# Mutating a minibinder against a Streptomyces AIG2-like protein

The target is a gamma-glutamylcyclotransferase AIG2-like domain-containing protein from Streptomyces.

Target sequence: MTALDPHAEHLPFFVYGTLRPGERNHAAHLAGRITSHTPAHLPDTALYDGPGYPYAVETPAAGPVHGDLVTPLPTAYAAVRAALDRLEDYAPGDPHNLYERVAREVRCADGVWRRAWVYVAGERLAEGLRATGTLLPEGSWPPAADASDGGVGETLKPAPPAPPAPRTP

Starting binder: QKKKPITLSELRALLEKLRRRMQRRLAEFARQLRALSGRNPRTKRKIRARQARIKNFYANFSKKLYARFKRRFSSSSSSSSSSSSSQ

Predicted structure:
Amino acid sequence: MTALDPHAEHLPFFVYGTLRPGERNHAAHLAGRITSHTPAHLPDTALYDGPGYPYAVETPAAGPVHGDLVTPLPTAYAAVRAALDRLEDYAPGDPHNLYERVAREVRCADGVWRRAWVYVAGERLAEGLRATGTLLPEGSWPPAADASDGGVGETLKPAPPAPPAPRTP
Amino acid sequence: QKKKPITLSELRALLEKLRRRMQRRLAEFARQLRALSGRNPRTKRKIRARQARIKNFYANFSKKLYARFKRRFSSSSSSSSSSSSSQ
Repeated sequence: MTALDPHAEHLPFFVYGTLRPGERNHAAHLAGRITSHTPAHLPDTALYDGPGYPYAVETPAAGPVHGDLVTPLPTAYAAVRAALDRLEDYAPGDPHNLYERVAREVRCADGVWRRAWVYVAGERLAEGLRATGTLLPEGSWPPAADASDGGVGETLKPAPPAPPAPRTP
Repeated sequence: QKKKPITLSELRALLEKLRRRMQRRLAEFARQLRALSGRNPRTKRKIRARQARIKNFYANFSKKLYARFKRRFSSSSSSSSSSSSSQ
């Protein structure tokens, strides 16, 4: 055991699935517990579709995966990390983790690279996904075909205005 | 990083964790269906379709993983055949 535990570091979280702002688990676990969130992307990572949530699989030269960097309030940090670890069924050192929590660099919308905790598929799940999974080639979840307001959009809260479509120069 | 062969115990544990996550998500959709009135047939149809996709994902992923790794679990005679080329 080293004197430093990298899993104890207080990093923000890069979220790319159900924890993203506007997605179902964001309100349950992050609303009122974060100081900020900003769009970001994670390089060297392939995104796979799953059964109602995506998987991130570390893959050199793949990606990027699009998501958001969320920064917990300092007073809520331990509670947020425990809640997210519980949501992902992550326990440090468990050989059966579906996900591992790793520290990676993400590029934020302001162009700055920041270290963040990321939940990536554990080695055994990643092996299965590379062999048999459904890649999301745009690196975004939910996929455009599933981005309808069906079961996930049944709330009455008005959506924020969509940003203007990107203009081709 | 060099990958070690998956054991049967590890594969069972992986698939059980996936099954538990599937069951939780199916239960969430069941609650959404109960909360809808009978006036939402398009939304109900989308929710049921997502439930079916979740069940199919687990069944197919499980089947493919077992098929891919099965040779390691039942390969005692095959591996001895492979290694006996040095007669």

Every structure and binding outcome here is computed, not measured in a lab.

## I6M

Is I6M predicted to bind less well than the starting design?

Result: No, better, and it becomes the running best. In the binder's opening loop, Ile6 touches the target's Arg124. Met6 keeps that contact and adds Glu127, probably because its longer, flexible side chain reaches farther.

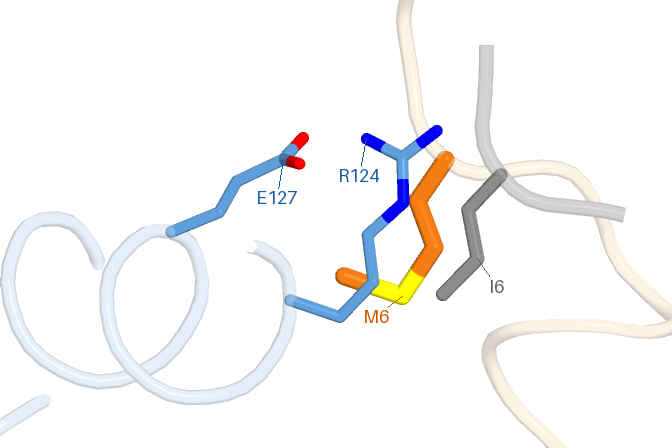
I6M beside target Arg124 and Glu127, with the old side chain gray, the new one orange and target residues blue. Throughout, dashed lines are the polar contacts of just the one model drawn; a bond that most other predictions lack is treated as absent in the text.

## E10R/L14F/L18K/R21K

Do these first-helix mutations loosen the predicted grip?

Result: Yes, greatly, leaving no reliable pose, so they are dropped. E10R puts a positive charge where glutamate paired with the target's Arg124, and L18K puts another against its Leu98 and Leu125. Both look unfavorable, though neither is tested alone.

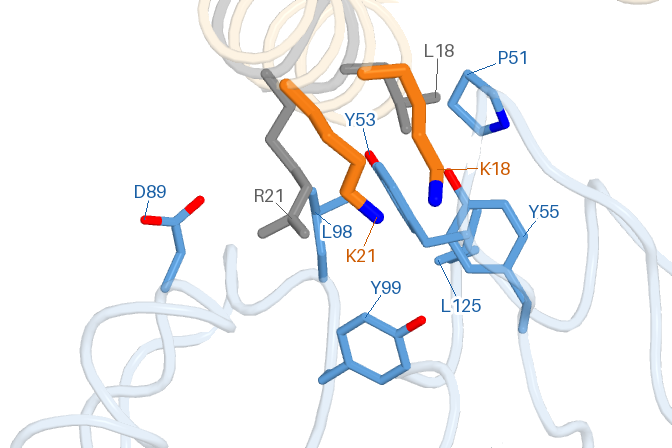
R21K and L18K laid onto the earlier pose, near target Tyr53, Asp89, Leu98 and Leu125.

## R50K

Does R50K leave predicted affinity intact?

Result: Yes, roughly, so the running best stands. This second-helix position loses its salt bridge to the target's Asp149, but the binder's Lys46 gains a hydrogen bond to that residue's backbone, perhaps compensating.

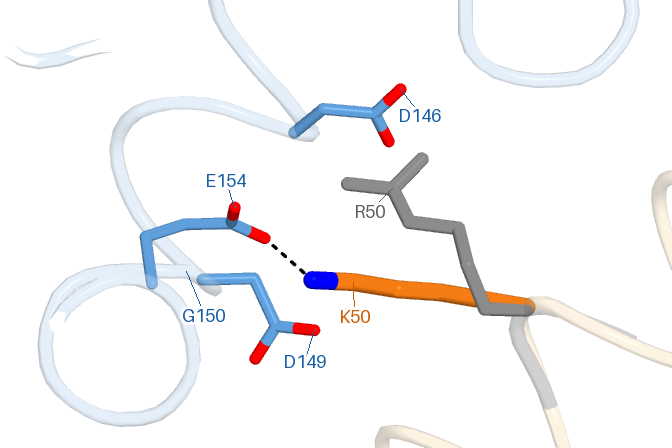
R50K near target Asp149 and Glu154.

## F29L

Would F29L make predicted binding worse or better?

Result: Neither, and it is not kept. Neither side chain at this first-helix position touches the target consistently.

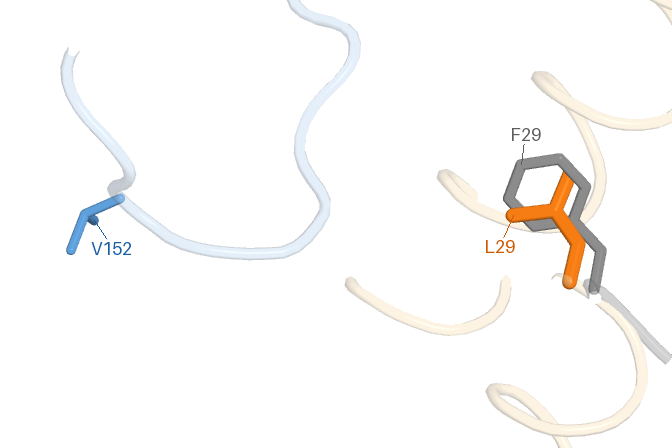
F29L near target Val152.

## K46N/F61M

Does K46N/F61M make a weaker predicted binder?

Result: Yes, far weaker, with no trustworthy pose, and it is discarded. In the running best's second helix, Lys46 has no lasting contact, while Phe61 lies against the target's Leu125, Gly128 and Leu129. Losing that ring is the likelier cause.

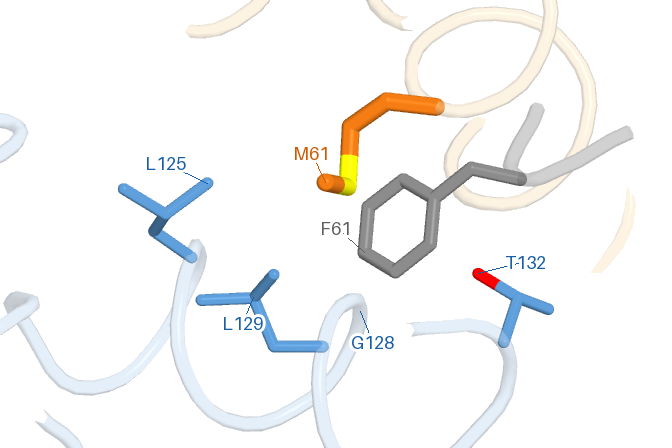
F61M near target Leu125, Gly128 and Leu129.

## K3G/L18E

How should K3G/L18E affect complex formation?

Result: It is predicted to be strongly disfavored, so the pair is dropped. Gly3 loses lysine's contact with the target's Glu123. Glu18 hydrogen-bonds to the target's Tyr53 and Tyr55 but abandons Leu98 and Leu125. The new bonds may not repay the cost of burying a charge.

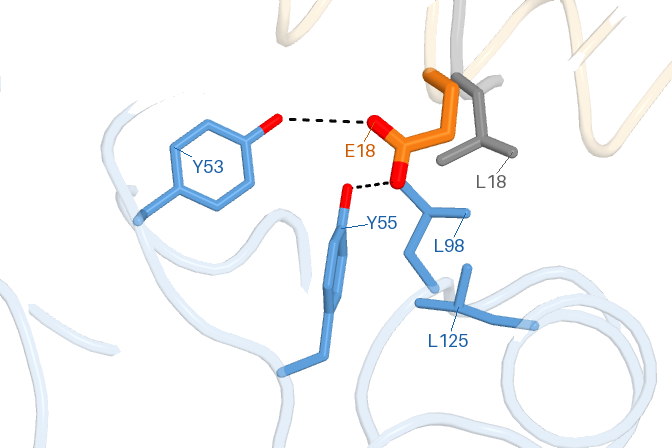
L18E among target Tyr53, Tyr55, Leu98 and Leu125.

## R25Q

Is R25Q expected to bind less well than the running best?

Result: No, about as well, and it is set aside. This first-helix position trades contact with the target's Tyr53 for a hydrogen bond to its Pro51 backbone, while the binder's Arg21 loses its salt bridge to Asp89. The changes may cancel.

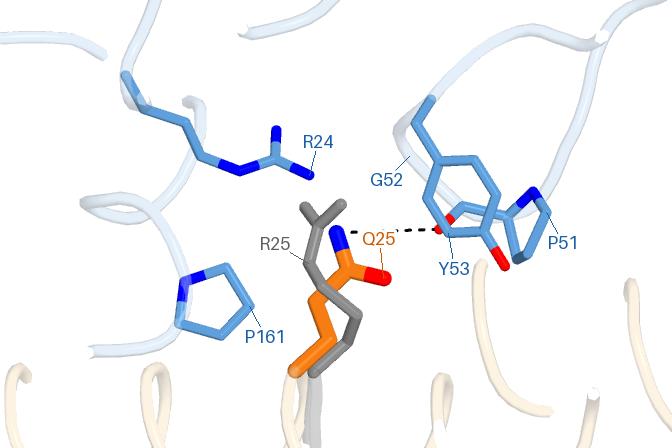
R25Q near target Pro51 and Tyr53.

## R21M/F57W

Does R21M/F57W weaken the modelled hold on the target?

Result: No, it strengthens it, giving a new running best. Met21 gives up arginine's hydrogen bond to the target's Tyr53 and salt bridges to Glu88 and Asp89, resting instead against Asp89 and Leu98. On the second helix, Trp57 keeps phenylalanine's contacts with the target's Gly50, Pro51 and Tyr55 and adds a hydrogen bond to the Asp49 backbone, something phenylalanine's ring cannot offer.

The pose shifts, and the binder's Lys17 now pairs with Asp89, while its Met6 and Arg68 gain backbone hydrogen bonds. Neither mutation can claim sole credit.

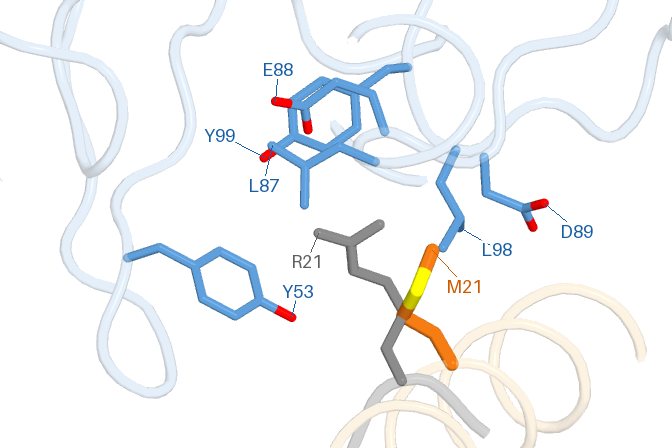
R21M near target Tyr53, Glu88, Asp89 and Leu98.

## R24G/I54L/K64F/R68I

Does predicted affinity survive these mutations?

Result: No, it falls steeply, no dependable pose emerges, and the set is rejected. R24G removes a salt bridge to the target's Asp89 and may destabilize the first helix. The others alter second-helix contacts with the target's Pro51, Thr132 and Ala131, so the blame cannot be assigned.

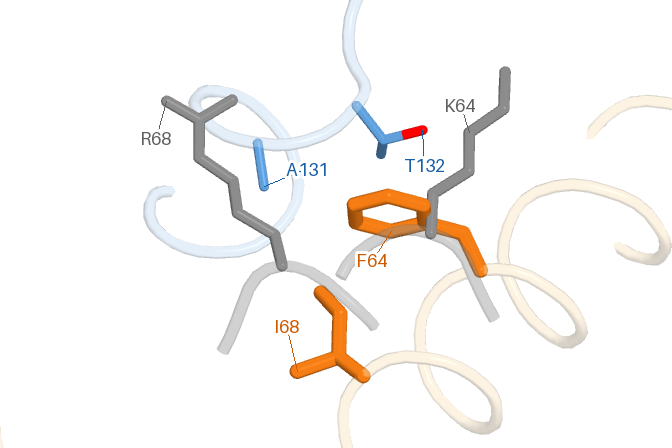
K64F and R68I near target Ala131 and Thr132.

## M21Q/R24K/R50A/I54V

Would this combination improve or worsen predicted binding?

Result: Neither, so the running best stays. In a shifted pose, Gln21 hydrogen-bonds to the target's Tyr53, while Lys24 only grazes Asp89, which arginine held by a salt bridge. Ala50 escapes likely repulsion from the target's Arg24 and meets Val152, and Val54 keeps the Pro51 contact. Gains and losses seem to balance.

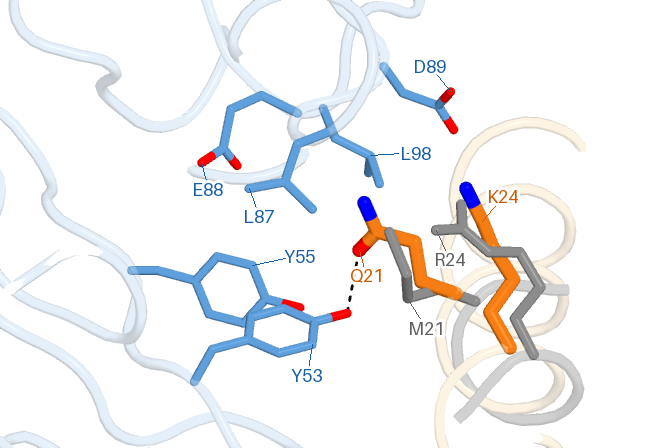
M21Q and R24K near target Tyr53, Asp89 and Leu98, with the old binder laid onto the new pose.

## K17I/F61L

Is K17I/F61L a weaker binder in the model?

Result: Yes, much weaker, with no convincing pose, and it is dropped. Ile17 cannot reproduce lysine's salt bridge to the target's Asp89, and Leu61 removes the flat ring covering its Gly128 and Leu129. Either loss could be responsible.

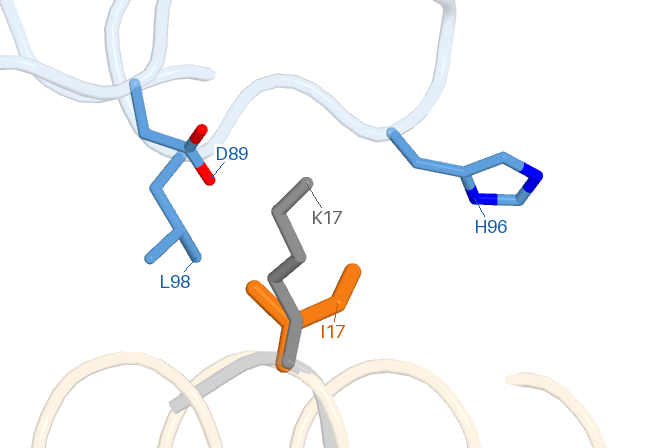
K17I laid onto the earlier pose, near target Asp89, His96 and Leu98.

## A13Q/K17R/R25L/L65N

What do these mutations mean for complex formation?

Result: It is predicted to be favored, and this candidate becomes the running best. Gln13 hydrogen-bonds to the target's His96, where alanine had no lasting contact. Arg17 keeps lysine's salt bridge to the target's Asp89, adds one to Asp94, and hydrogen-bonds to the Asp89 and His96 backbones. Arginine's broad, charged tip seems well suited to this acidic loop.

Leu25 preserves contact with the target's Tyr53, and Asn65 exchanges leucine's contact with Gly128 for a hydrogen bond to Thr132. The pose shifts, and the binder's Arg68 loses its hydrogen bond to Ala131. The gain belongs to the set as a whole.

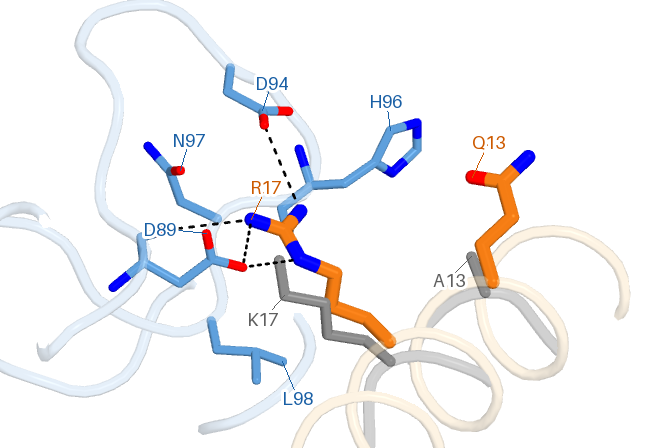
K17R and A13Q near target Asp89, Asp94 and His96, with the old binder laid onto the new pose.

## L14F/K46S/R53N/F61V

Is this candidate predicted to bind less well than the running best?

Result: Yes, far less well, without a credible pose, and it is discarded. Phe14 may crowd the target's Arg124 and Leu125, where leucine fits, while Val61 may be too small to cover Gly128 and Leu129. The other mutations change residues that touch the target's Val152 and brush its Asp149.

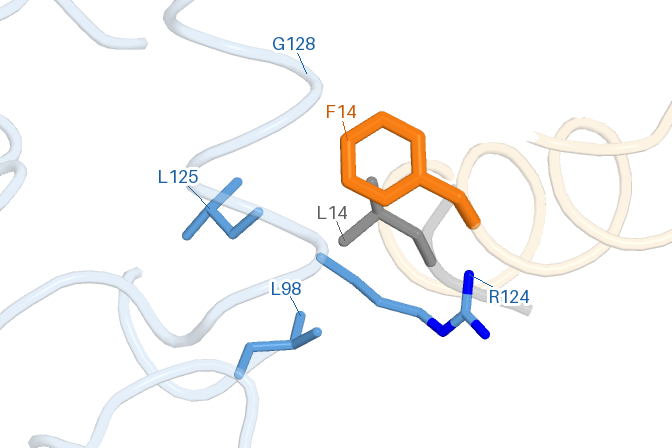
L14F near target Arg124 and Leu125.

## L14A/F61Y

Does L14A/F61Y loosen the computed grip?

Result: Yes, so it is not kept. Tyr61 retains phenylalanine's contacts, but Ala14 loses the target's Arg124 and Leu125, and the binder's Lys4 loses its backbone hydrogen bond to Arg124. That points toward the shortened side chain, without clearing tyrosine.

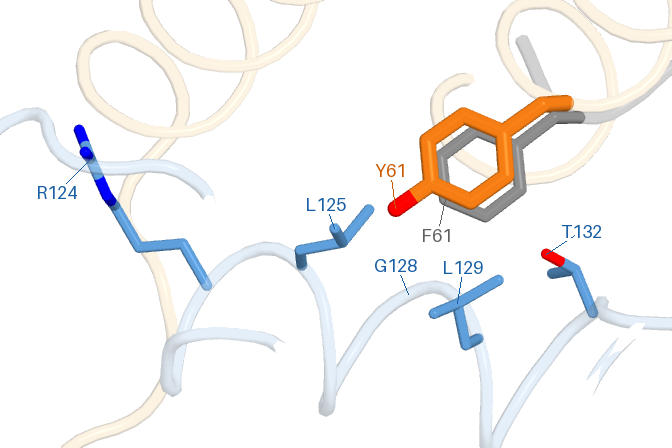
F61Y near target Gly128 and Leu129.

## R50K

On the current running best, does R50K preserve predicted affinity?

Result: Yes, approximately, and arginine stays. As the pose shifts, a hydrogen bond to the target's Gly150 backbone gives way to a salt bridge with Glu154, apparently an even trade.

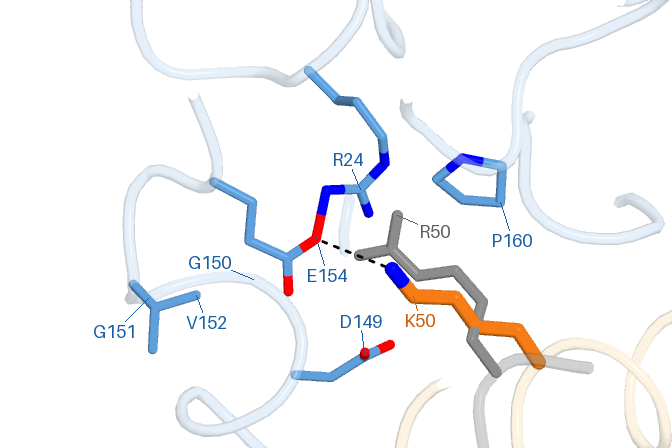
R50K near target Gly150 and Glu154.

## What this target wants

The overall best is the A13Q/K17R/R25L/L65N candidate, which also carries I6M and R21M/F57W. It is predicted to bind far better than the starting design.

Final binder: QKKKPMTLSELRQLLERLRRMMQRLLAEFARQLRALSGRNPRTKRKIRARQARIKNWYANFSKKNYARFKRRFSSSSSSSSSSSSSQ

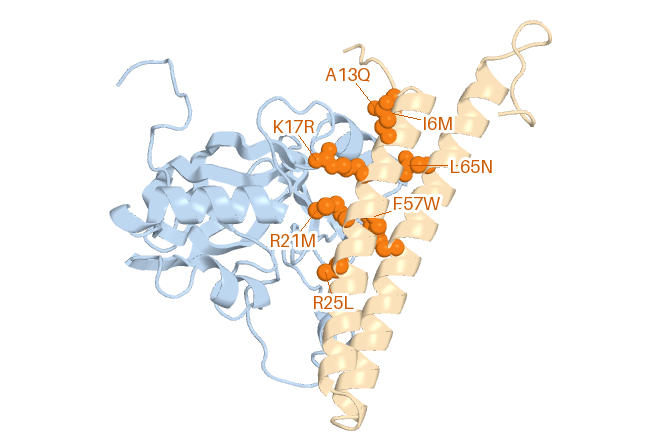
The final complex, with the target pale blue, the binder pale orange and side chains that differ from the start as orange spheres.

Against the target helix spanning Arg124 to Thr132, the predictions favor binder Met6, acidic Glu10, medium-sized hydrophobic Leu14 and Leu18, aromatic Phe61 and polar Asn65. At the target's Asp89 to Leu98 loop, they favor positively charged Arg17, hydrogen-bonding Gln13 and flexible Met21. Binder Trp57 supplies a large ring and a hydrogen bond at the target's Asp49 to Tyr55 stretch. Binder positions 25, 29 and 50 appear tolerant.

The predictions argue against charging position 18, resizing Leu14, removing the charge at 17 or replacing Phe61, though each warning comes from mutations made in combination.